# A nanobody against bacterial acylphosphatase

This site on a bacterial acylphosphatase posed a problem of mixed chemistry. A glycine-rich loop, offering mostly backbone, lay beside exposed hydrophobic side chains and charged residues, and one nanobody surface had to accommodate them all. The structures and binding outcomes described here were computed predictions, not measurements.

Target sequence: MVLHAIIKGKVQGVGYRYFTQKIASELKLKGWVKNNPDGTVEVWAEGDENTLNIFLDNLRKGPPLSFVEDIKYEFIDKEGGFADFEIRY

Starting nanobody: QVQLVESGGGLVQAGGSLRLSCAASGSGASIATMGWYRQAPGKQRDFLAVIDIDGKAYYADSVKGRFTISRDNAKNTAYLQMNSLKVEDTAVYYCAADLDFLYGTTYWGQGTQVTVSS

Co-folded model of the target and the binder:
Amino acid sequence: MVLHAIIKGKVQGVGYRYFTQKIASELKLKGWVKNNPDGTVEVWAEGDENTLNIFLDNLRKGPPLSFVEDIKYEFIDKEGGFADFEIRY
Amino acid sequence: QVQLVESGGGLVQAGGSLRLSCAASGSGASIATMGWYRQAPGKQRDFLAVIDIDGKAYYADSVKGRFTISRDNAKNTAYLQMNSLKVEDTAVYYCAADLDFLYGTTYWGQGTQVTVSS
Repeated sequence: MVLHAIIKGKVQGVGYRYFTQKIASELKLKGWVKNNPDGTVEVWAEGDENTLNIFLDNLRKGPPLSFVEDIKYEFIDKEGGFADFEIRY
Repeated sequence: QVQLVESGGGLVQAGGSLRLSCAASGSGASIATMGWYRQAPGKQRDFLAVIDIDGKAYYADSVKGRFTISRDNAKNTAYLQMNSLKVEDTAVYYCAADLDFLYGTTYWGQGTQVTVSS
């Protein structure tokens, strides 16, 4: 299962990508996170659906000085493709 | 090294107002974002407000309309104006700050007590 999410708000320049990678690693998820030019953060995470829902709840909180206004997301029935969880630049 | 010192806490009657200050100090520090949290006894720290270097502010729904965050960039100081205080606002209030270019590091103050009596 894949979670693909776009996070809007005060989410760039606040350590959001580092926070995302840390949580994904703790949950043993694979994929990536990146900053988009429009100020959003984009996440692709591969794992089981229950773990991905926990991950999504953490994305709604974010790091201490972030502010999440909205998350647009979808679950995709796919497996595999990544060996770790990386920050893309 | 950045140190954050909160001030302005105290005892106030319900319906009253307080203004908290948070001064950041440290040679060469560039403060990007500043914010306020609070922690009531037996609870986790709750987000209240954050302000970026350009002065754009974001608020938790629980305090929107009653609390106002501001900052003075020349003094590296953030303020929290708290109006229409309620007994449930009683907590230790913490200042927080992120530096430019640092991932995953947030600096926290020691906290200041705010007590709202009925």

Numbering is sequential along each chain and follows no antibody scheme. A script chose the changes, all in the binder, and each step was built on and compared with the best design so far.

## The Phe67 strand and the Leu65 patch

Step 1 was p.Tyr58Trp/p.Tyr103Leu. In CDR2, Tyr58 had rested against target Lys10 and Phe67, while Tyr103 in CDR3 had met target Tyr18. The pair was predicted to boost binding and was kept. Trp58 retained both neighbours and added a hydrogen bond to target Glu69, plausibly through its indole NH. Leu103 lay against target Gly13. Either change could have contributed.

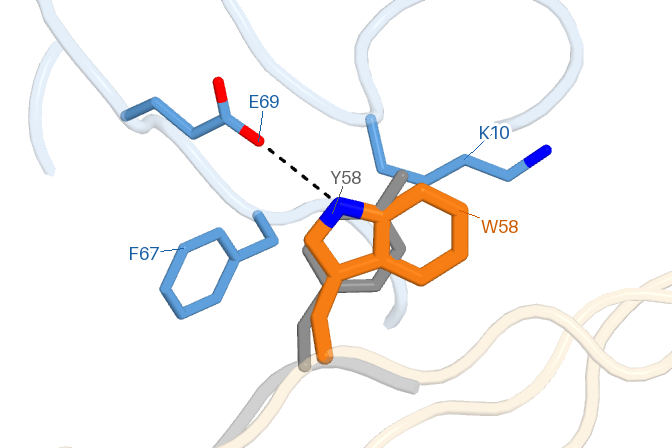
p.Tyr58Trp beside target Lys10, Phe67 and Glu69, with the old side chain gray, the new one orange and target residues blue. Here and below, any dashes link polar atoms that lie close in one sampled model; the text follows the consensus of the predictions, so the two can differ.

Step 2, p.Gly35Thr/p.Ala97Leu, enlarged CDR1 and CDR3 residues that had only grazed target Leu65. Predicted binding diminished sharply, and the variant was dropped. No reliable complex emerged, perhaps because there was little room for larger side chains.

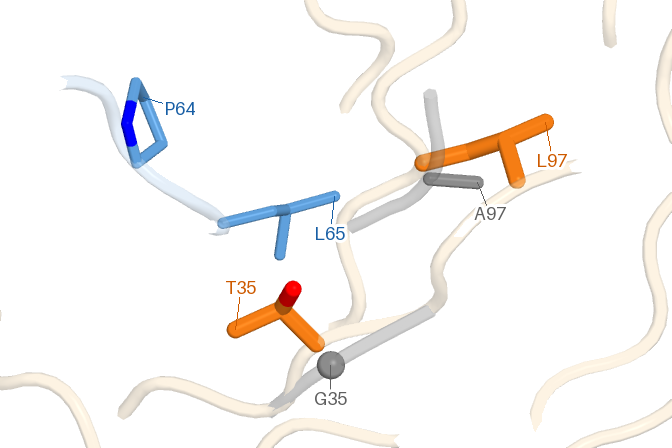
p.Gly35Thr/p.Ala97Leu laid onto the earlier pose, near target Pro64 and Leu65.

In step 3, p.Trp58Arg/p.Tyr59Thr replaced the indole contacting target Lys10, Phe67 and Glu69, and a tyrosine that skimmed Phe67. This was predicted to diminish binding greatly. The binder could not be placed with confidence. Arginine might suit Glu69, but would bring positive charge near Lys10 and remove an aromatic partner from Phe67.

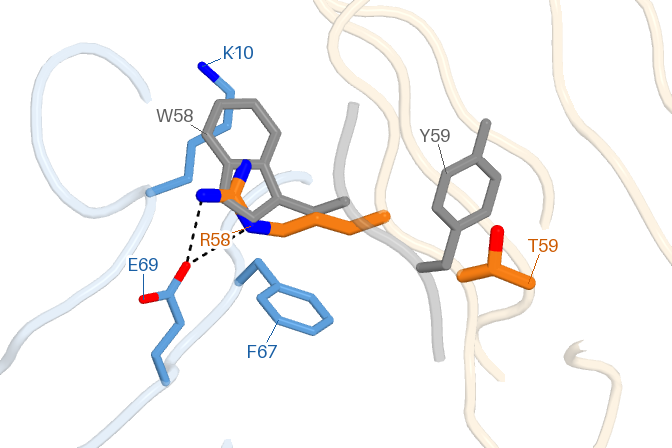
p.Trp58Arg/p.Tyr59Thr with target Lys10, Phe67 and Glu69.

Step 4 tried p.Ala96Met/p.Leu103Phe in CDR3, where Ala96 had touched target Leu65 and Leu103 had touched Gly13. The model predicted greatly diminished binding and gave no dependable pose. Since position 103 had already accommodated an aromatic ring, crowding by Met96 seemed the likelier cause.

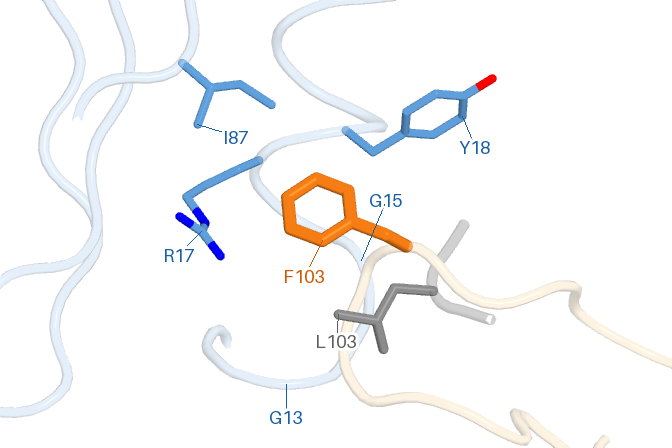
p.Leu103Phe laid onto the earlier pose, near target Gly13, Gly15, Arg17 and Tyr18.

## CDR3 and the glycine-rich loop

Step 5 introduced p.Phe101Asp/p.Leu103Thr. Phe101 had made no consistent target contact, and Leu103 had lain against target Gly13. Together the changes were predicted to boost binding, and both were carried forward.

Asp101 settled against target Gln12 and Gly13, hydrogen-bonded to the backbone of Gly13, Val14 and Gly15 and to Asn35, and formed a salt bridge with Arg17. Backbone NH groups beside an arginine make a natural anion site, which probably suited the carboxylate. Thr103 only brushed target Gly15 and Tyr18. Binder Thr33 also gained contact with target Lys10 and Val14 and a hydrogen bond to the Gly13 backbone.

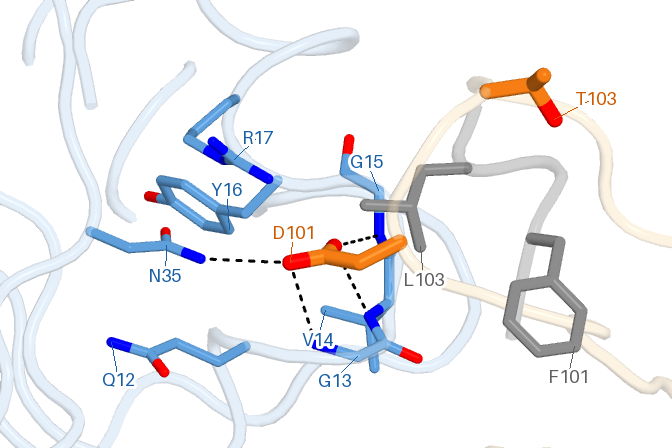
p.Phe101Asp/p.Leu103Thr, with the old binder laid onto the new pose, at target Gln12 through Arg17 and Asn35.

Step 6, p.Tyr59Phe/p.Asp100Gly, altered residues that had lightly touched target Phe67 and target Gly13 and Gly15, respectively. Binding was predicted to diminish, so neither stayed. Binder Leu102 reached target Tyr89, but binder Asp98 left Leu65, and Asp101 lost its contact and hydrogen bond with Gly13. Glycine may have loosened CDR3 next to the aspartate.

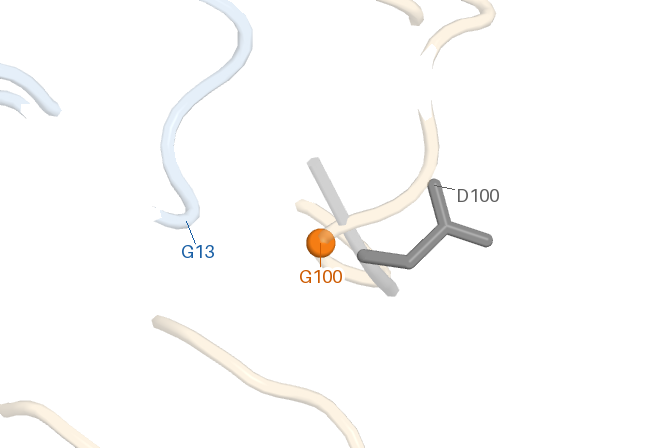
p.Asp100Gly beside target Gly13.

## CDR1 and CDR2 facing Leu65 and Phe67

In step 7, p.Gly35Val/p.Trp58Glu changed the glycine near target Leu65 and the tryptophan against Lys10, Phe67 and Glu69. The pair was predicted to diminish binding severely. No trustworthy pose remained. Valine may have crowded Leu65, while glutamate would have removed the aromatic surface and faced the like charge of Glu69.

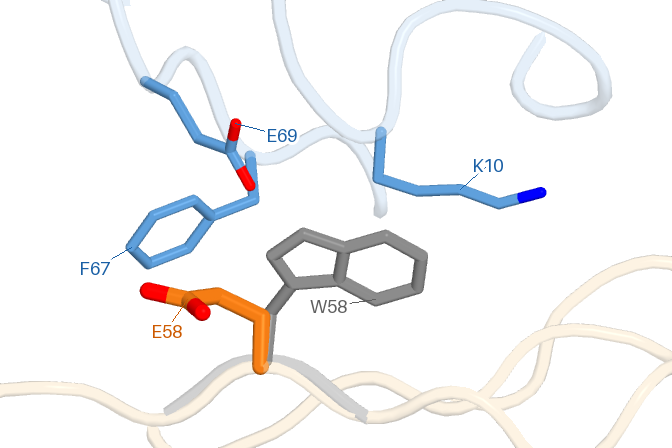
p.Trp58Glu laid onto the earlier pose, with target Lys10, Phe67 and Glu69.

Step 8 made p.Val50Met/p.Tyr59Leu in CDR2. Val50 had sat against target Leu65, with Tyr59 at the fringe of Phe67. Predicted binding was much diminished, and the modelled placement became unreliable. The longer methionine may not have fitted, although losing Tyr59 could also have mattered.

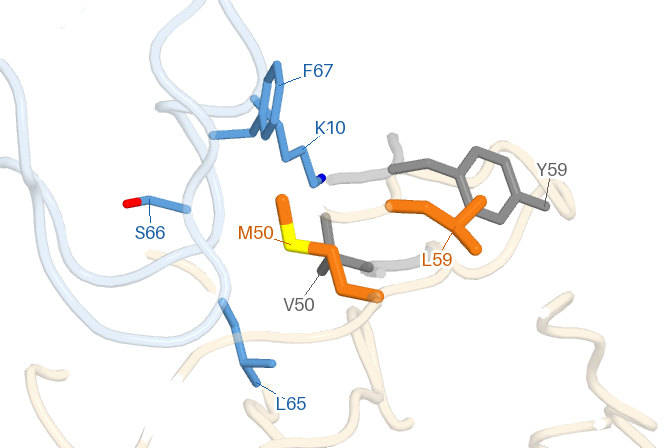
p.Val50Met/p.Tyr59Leu near target Lys10, Leu65, Ser66 and Phe67.

## Around Gly13, Val14 and Gly15

Step 9 was p.Ala32Glu/p.Asp101Ser. Ala32 in CDR1 had grazed target Gly13, while Asp101 had engaged the loop backbone, Arg17 and Asn35. These changes were predicted to diminish binding and were discarded. Glu32 found no steady partner, and Ser101 kept only contact with Gly13, presumably because a short, neutral hydroxyl could not replace the carboxylate. Binder Thr33 lost its Gly13 hydrogen bond, and both it and binder Asp52 left target Lys10.

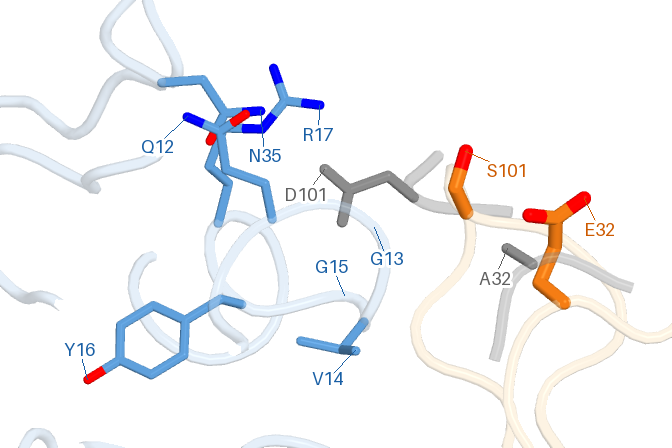
p.Ala32Glu/p.Asp101Ser with target Gln12 through Arg17 and Asn35.

Step 10, p.Ala32Leu/p.Asp98Val, replaced that same alanine and a CDR3 aspartate lying against target Val14 and Leu65. A boost in binding was predicted, making this the best design so far. Leu32 made fuller contact with target Gly13, and Val98 kept Val14 but not Leu65. Added nonpolar contact, or removing a charge from hydrophobic surroundings, may have outweighed the losses: binder Thr33 and Asp52 left target Lys10, and Trp58 kept only its hydrogen bond with Glu69 while retaining its other neighbours.

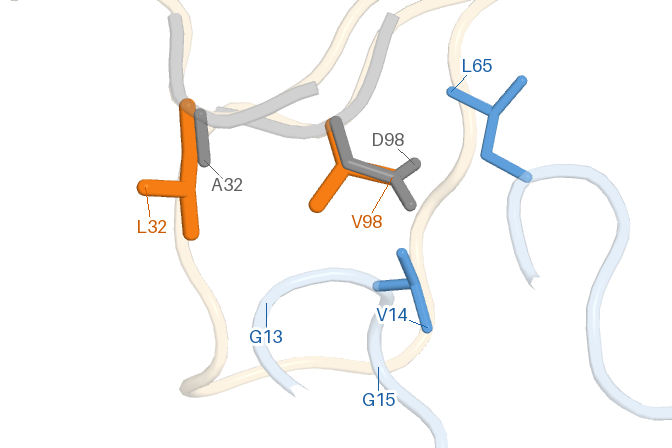
p.Ala32Leu/p.Asp98Val with target Gly13, Val14, Gly15 and Leu65.

In step 11, p.Ala97Gln/p.Val98Leu lengthened residues that had skimmed target Leu65 and contacted Val14, respectively. The variant was predicted to diminish binding. Both positions kept their partners, but binder Thr33 lost Val14, and Asp101 lost its hydrogen bonds to target Gly13 and Asn35. The extra bulk may have nudged CDR3 out of position.

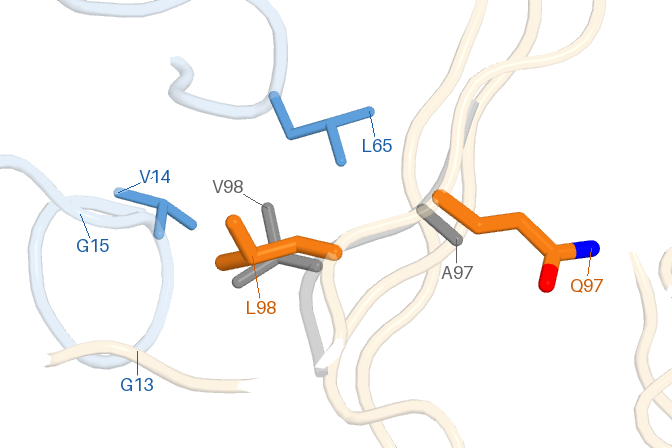
p.Ala97Gln/p.Val98Leu near target Gly13, Val14, Gly15 and Leu65.

Step 12 combined p.Tyr59Thr/p.Gly104Pro. Tyr59 had lain at the edge of target Phe67, and Gly104 in CDR3 at the edge of Gly15 and Tyr18. Predicted binding diminished. Yet Pro104 met Tyr18 more fully, binder Val98 gained Leu65 and Thr59 still grazed Phe67, so the contacts did not explain the result.

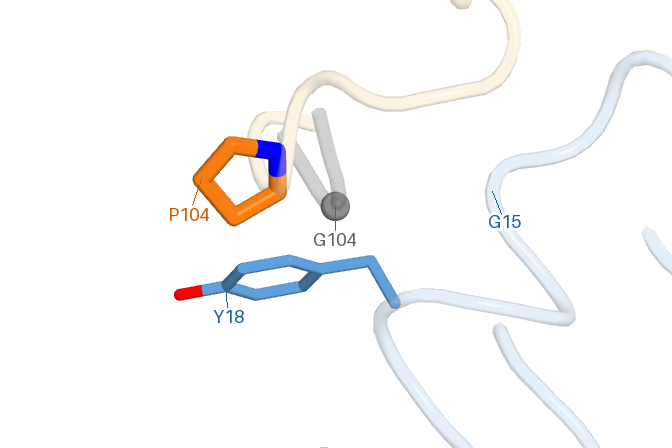
p.Gly104Pro beside target Gly15 and Tyr18.

## Across the loop and the neighbouring strand

Step 13, p.Gly35Phe/p.Asp101Tyr, put aromatic rings in place of the glycine near target Leu65 and the aspartate bonded to the loop, Arg17 and Asn35. It was predicted to diminish binding greatly, and yielded no credible complex. Crowding at position 35 and loss of the charge at 101 were both plausible causes.

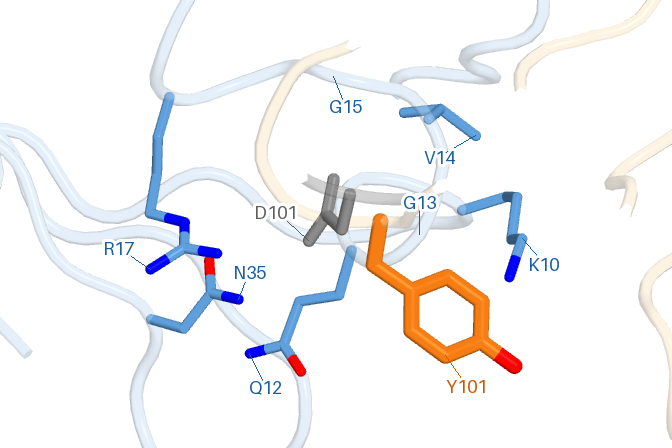
p.Asp101Tyr laid onto the earlier pose, near target Gln12 through Gly15, Arg17 and Asn35.

Step 14 was p.Ala29Phe/p.Trp58Tyr. Ala29 in CDR1 had lacked a steady target contact, whereas Trp58 had engaged target Lys10, Phe67 and Glu69. The prediction was for diminished binding. Phe29 also found no partner, and Tyr58 kept Lys10 and Phe67 without bonding to Glu69. That pointed to the indole's hydrogen bond as useful, though an indirect effect of Phe29 remained possible.

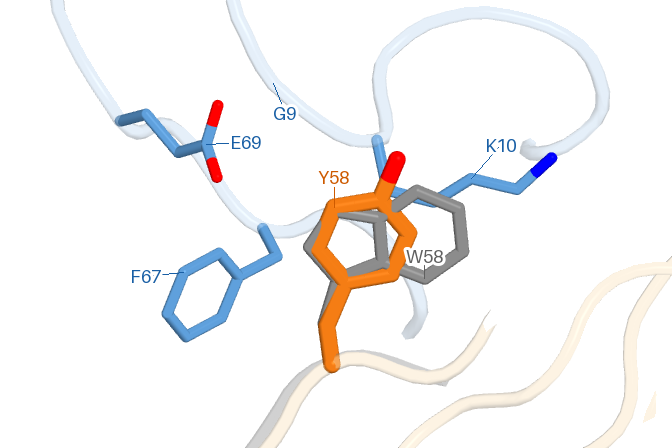
p.Trp58Tyr with target Gly9, Lys10, Phe67 and Glu69.

In step 15, p.Gly35Arg/p.Asp101Ser again replaced the glycine bordering target Leu65 and the loop-binding aspartate. Binding was predicted to diminish steeply, with no reliable pose. Ser101 had still allowed a complex in step 9, on a somewhat different background, suggesting that the bulky, charged Arg35 added damage of its own.

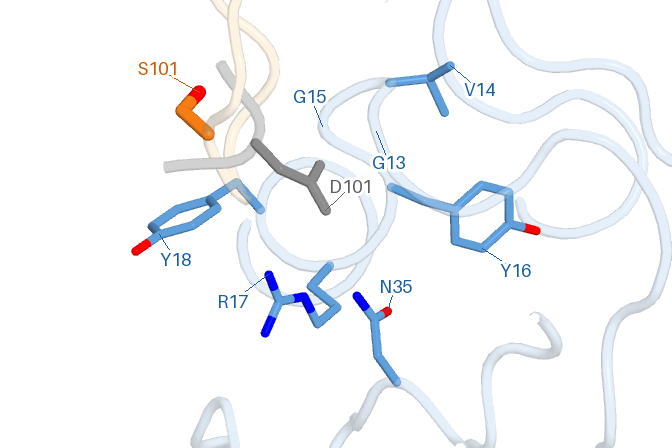
p.Asp101Ser laid onto the earlier pose, with target Gly13 through Tyr18 and Asn35.

Step 16 tried p.Val98Thr/p.Gly104Leu. Val98 had rested on target Val14, and Gly104 had brushed Gly15 and Tyr18. The pair was predicted to diminish binding greatly. Thr98 kept Val14 and Leu104 pressed against Gly15, but Asp101 lost its contact and hydrogen bond with Gly13. The hydrogen bond from framework Tyr37 moved from the backbone of target Pro64 to that of Leu65, suggesting a shifted binder, perhaps displaced by the leucine.

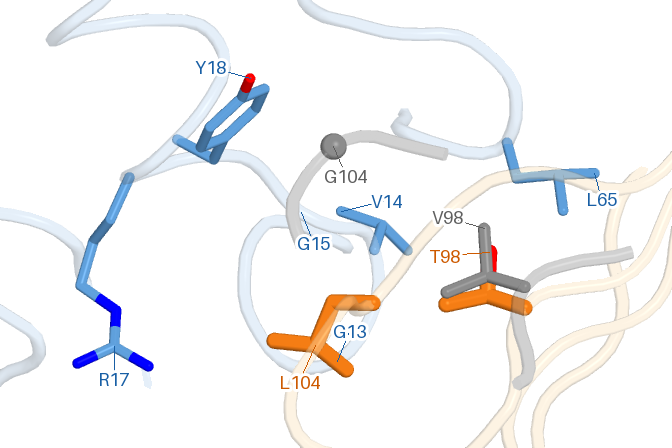
p.Val98Thr/p.Gly104Leu near target Gly13 through Gly15, Arg17, Tyr18 and Leu65.

Step 17, p.Gly35Glu/p.Asp101Met, replaced the glycine beside target Leu65 and the aspartate paired with Arg17 and the loop. Predicted binding diminished sharply, and the binder had no dependable placement. Methionine could not supply the carboxylate's bonds, and glutamate probably fitted poorly beside a leucine.

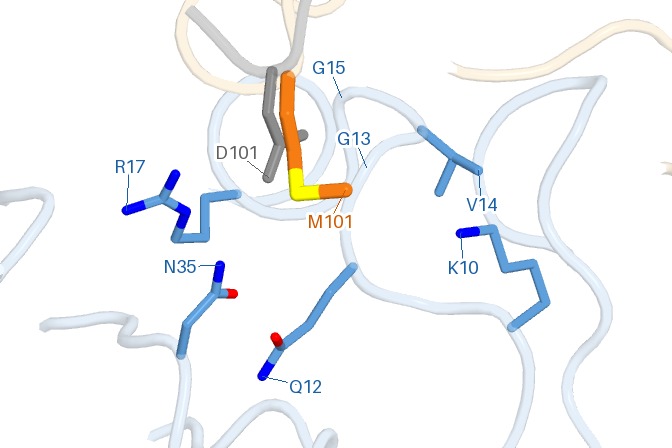
p.Asp101Met laid onto the earlier pose, near target Gln12 through Gly15, Arg17 and Asn35.

## What the target wanted from a binder

The best design overall came from step 10 and carried p.Ala32Leu/p.Tyr58Trp/p.Asp98Val/p.Phe101Asp/p.Tyr103Thr. It was predicted to boost binding greatly over the start, with a confidently modelled interface.

Final nanobody: QVQLVESGGGLVQAGGSLRLSCAASGSGASILTMGWYRQAPGKQRDFLAVIDIDGKAWYADSVKGRFTISRDNAKNTAYLQMNSLKVEDTAVYYCAAVLDDLTGTTYWGQGTQVTVSS

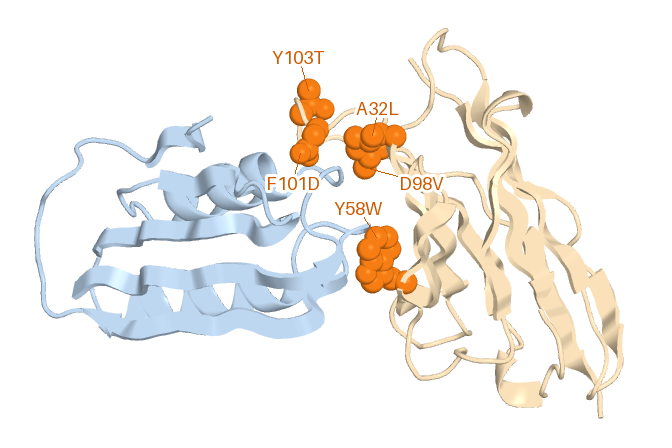
The final complex, with the target pale blue, the binder pale orange and side chains that differ from the start as orange spheres.

At the glycine-rich loop, the predictions favored a carboxylate at binder position 101, engaging the backbone of target Gly13 to Gly15, Arg17 and Asn35. Around it, nonpolar Leu32 and Val98 covered target Gly13 and Val14, and Thr33 bonded to the Gly13 backbone. On the strands, they favored tryptophan at 58, combining aromatic contact with target Lys10 and Phe67 with a hydrogen bond to Glu69. Binder Phe47 also met Phe67.

Target Leu65 was best served in the models by compact binder residues: Thr33, Val50, Ala96 and Thr106. Framework Tyr37 and Trp108 flanked target Pro64, with Tyr37 bonding to its backbone.

The predictions disfavored variants that replaced binder Asp101 or Trp58, gave Gly35 or Gly104 a side chain, enlarged Val50, Ala96 or Ala97, or altered Tyr59 or Asp100. Because every step paired two changes, these preferences remained inferences rather than isolated effects.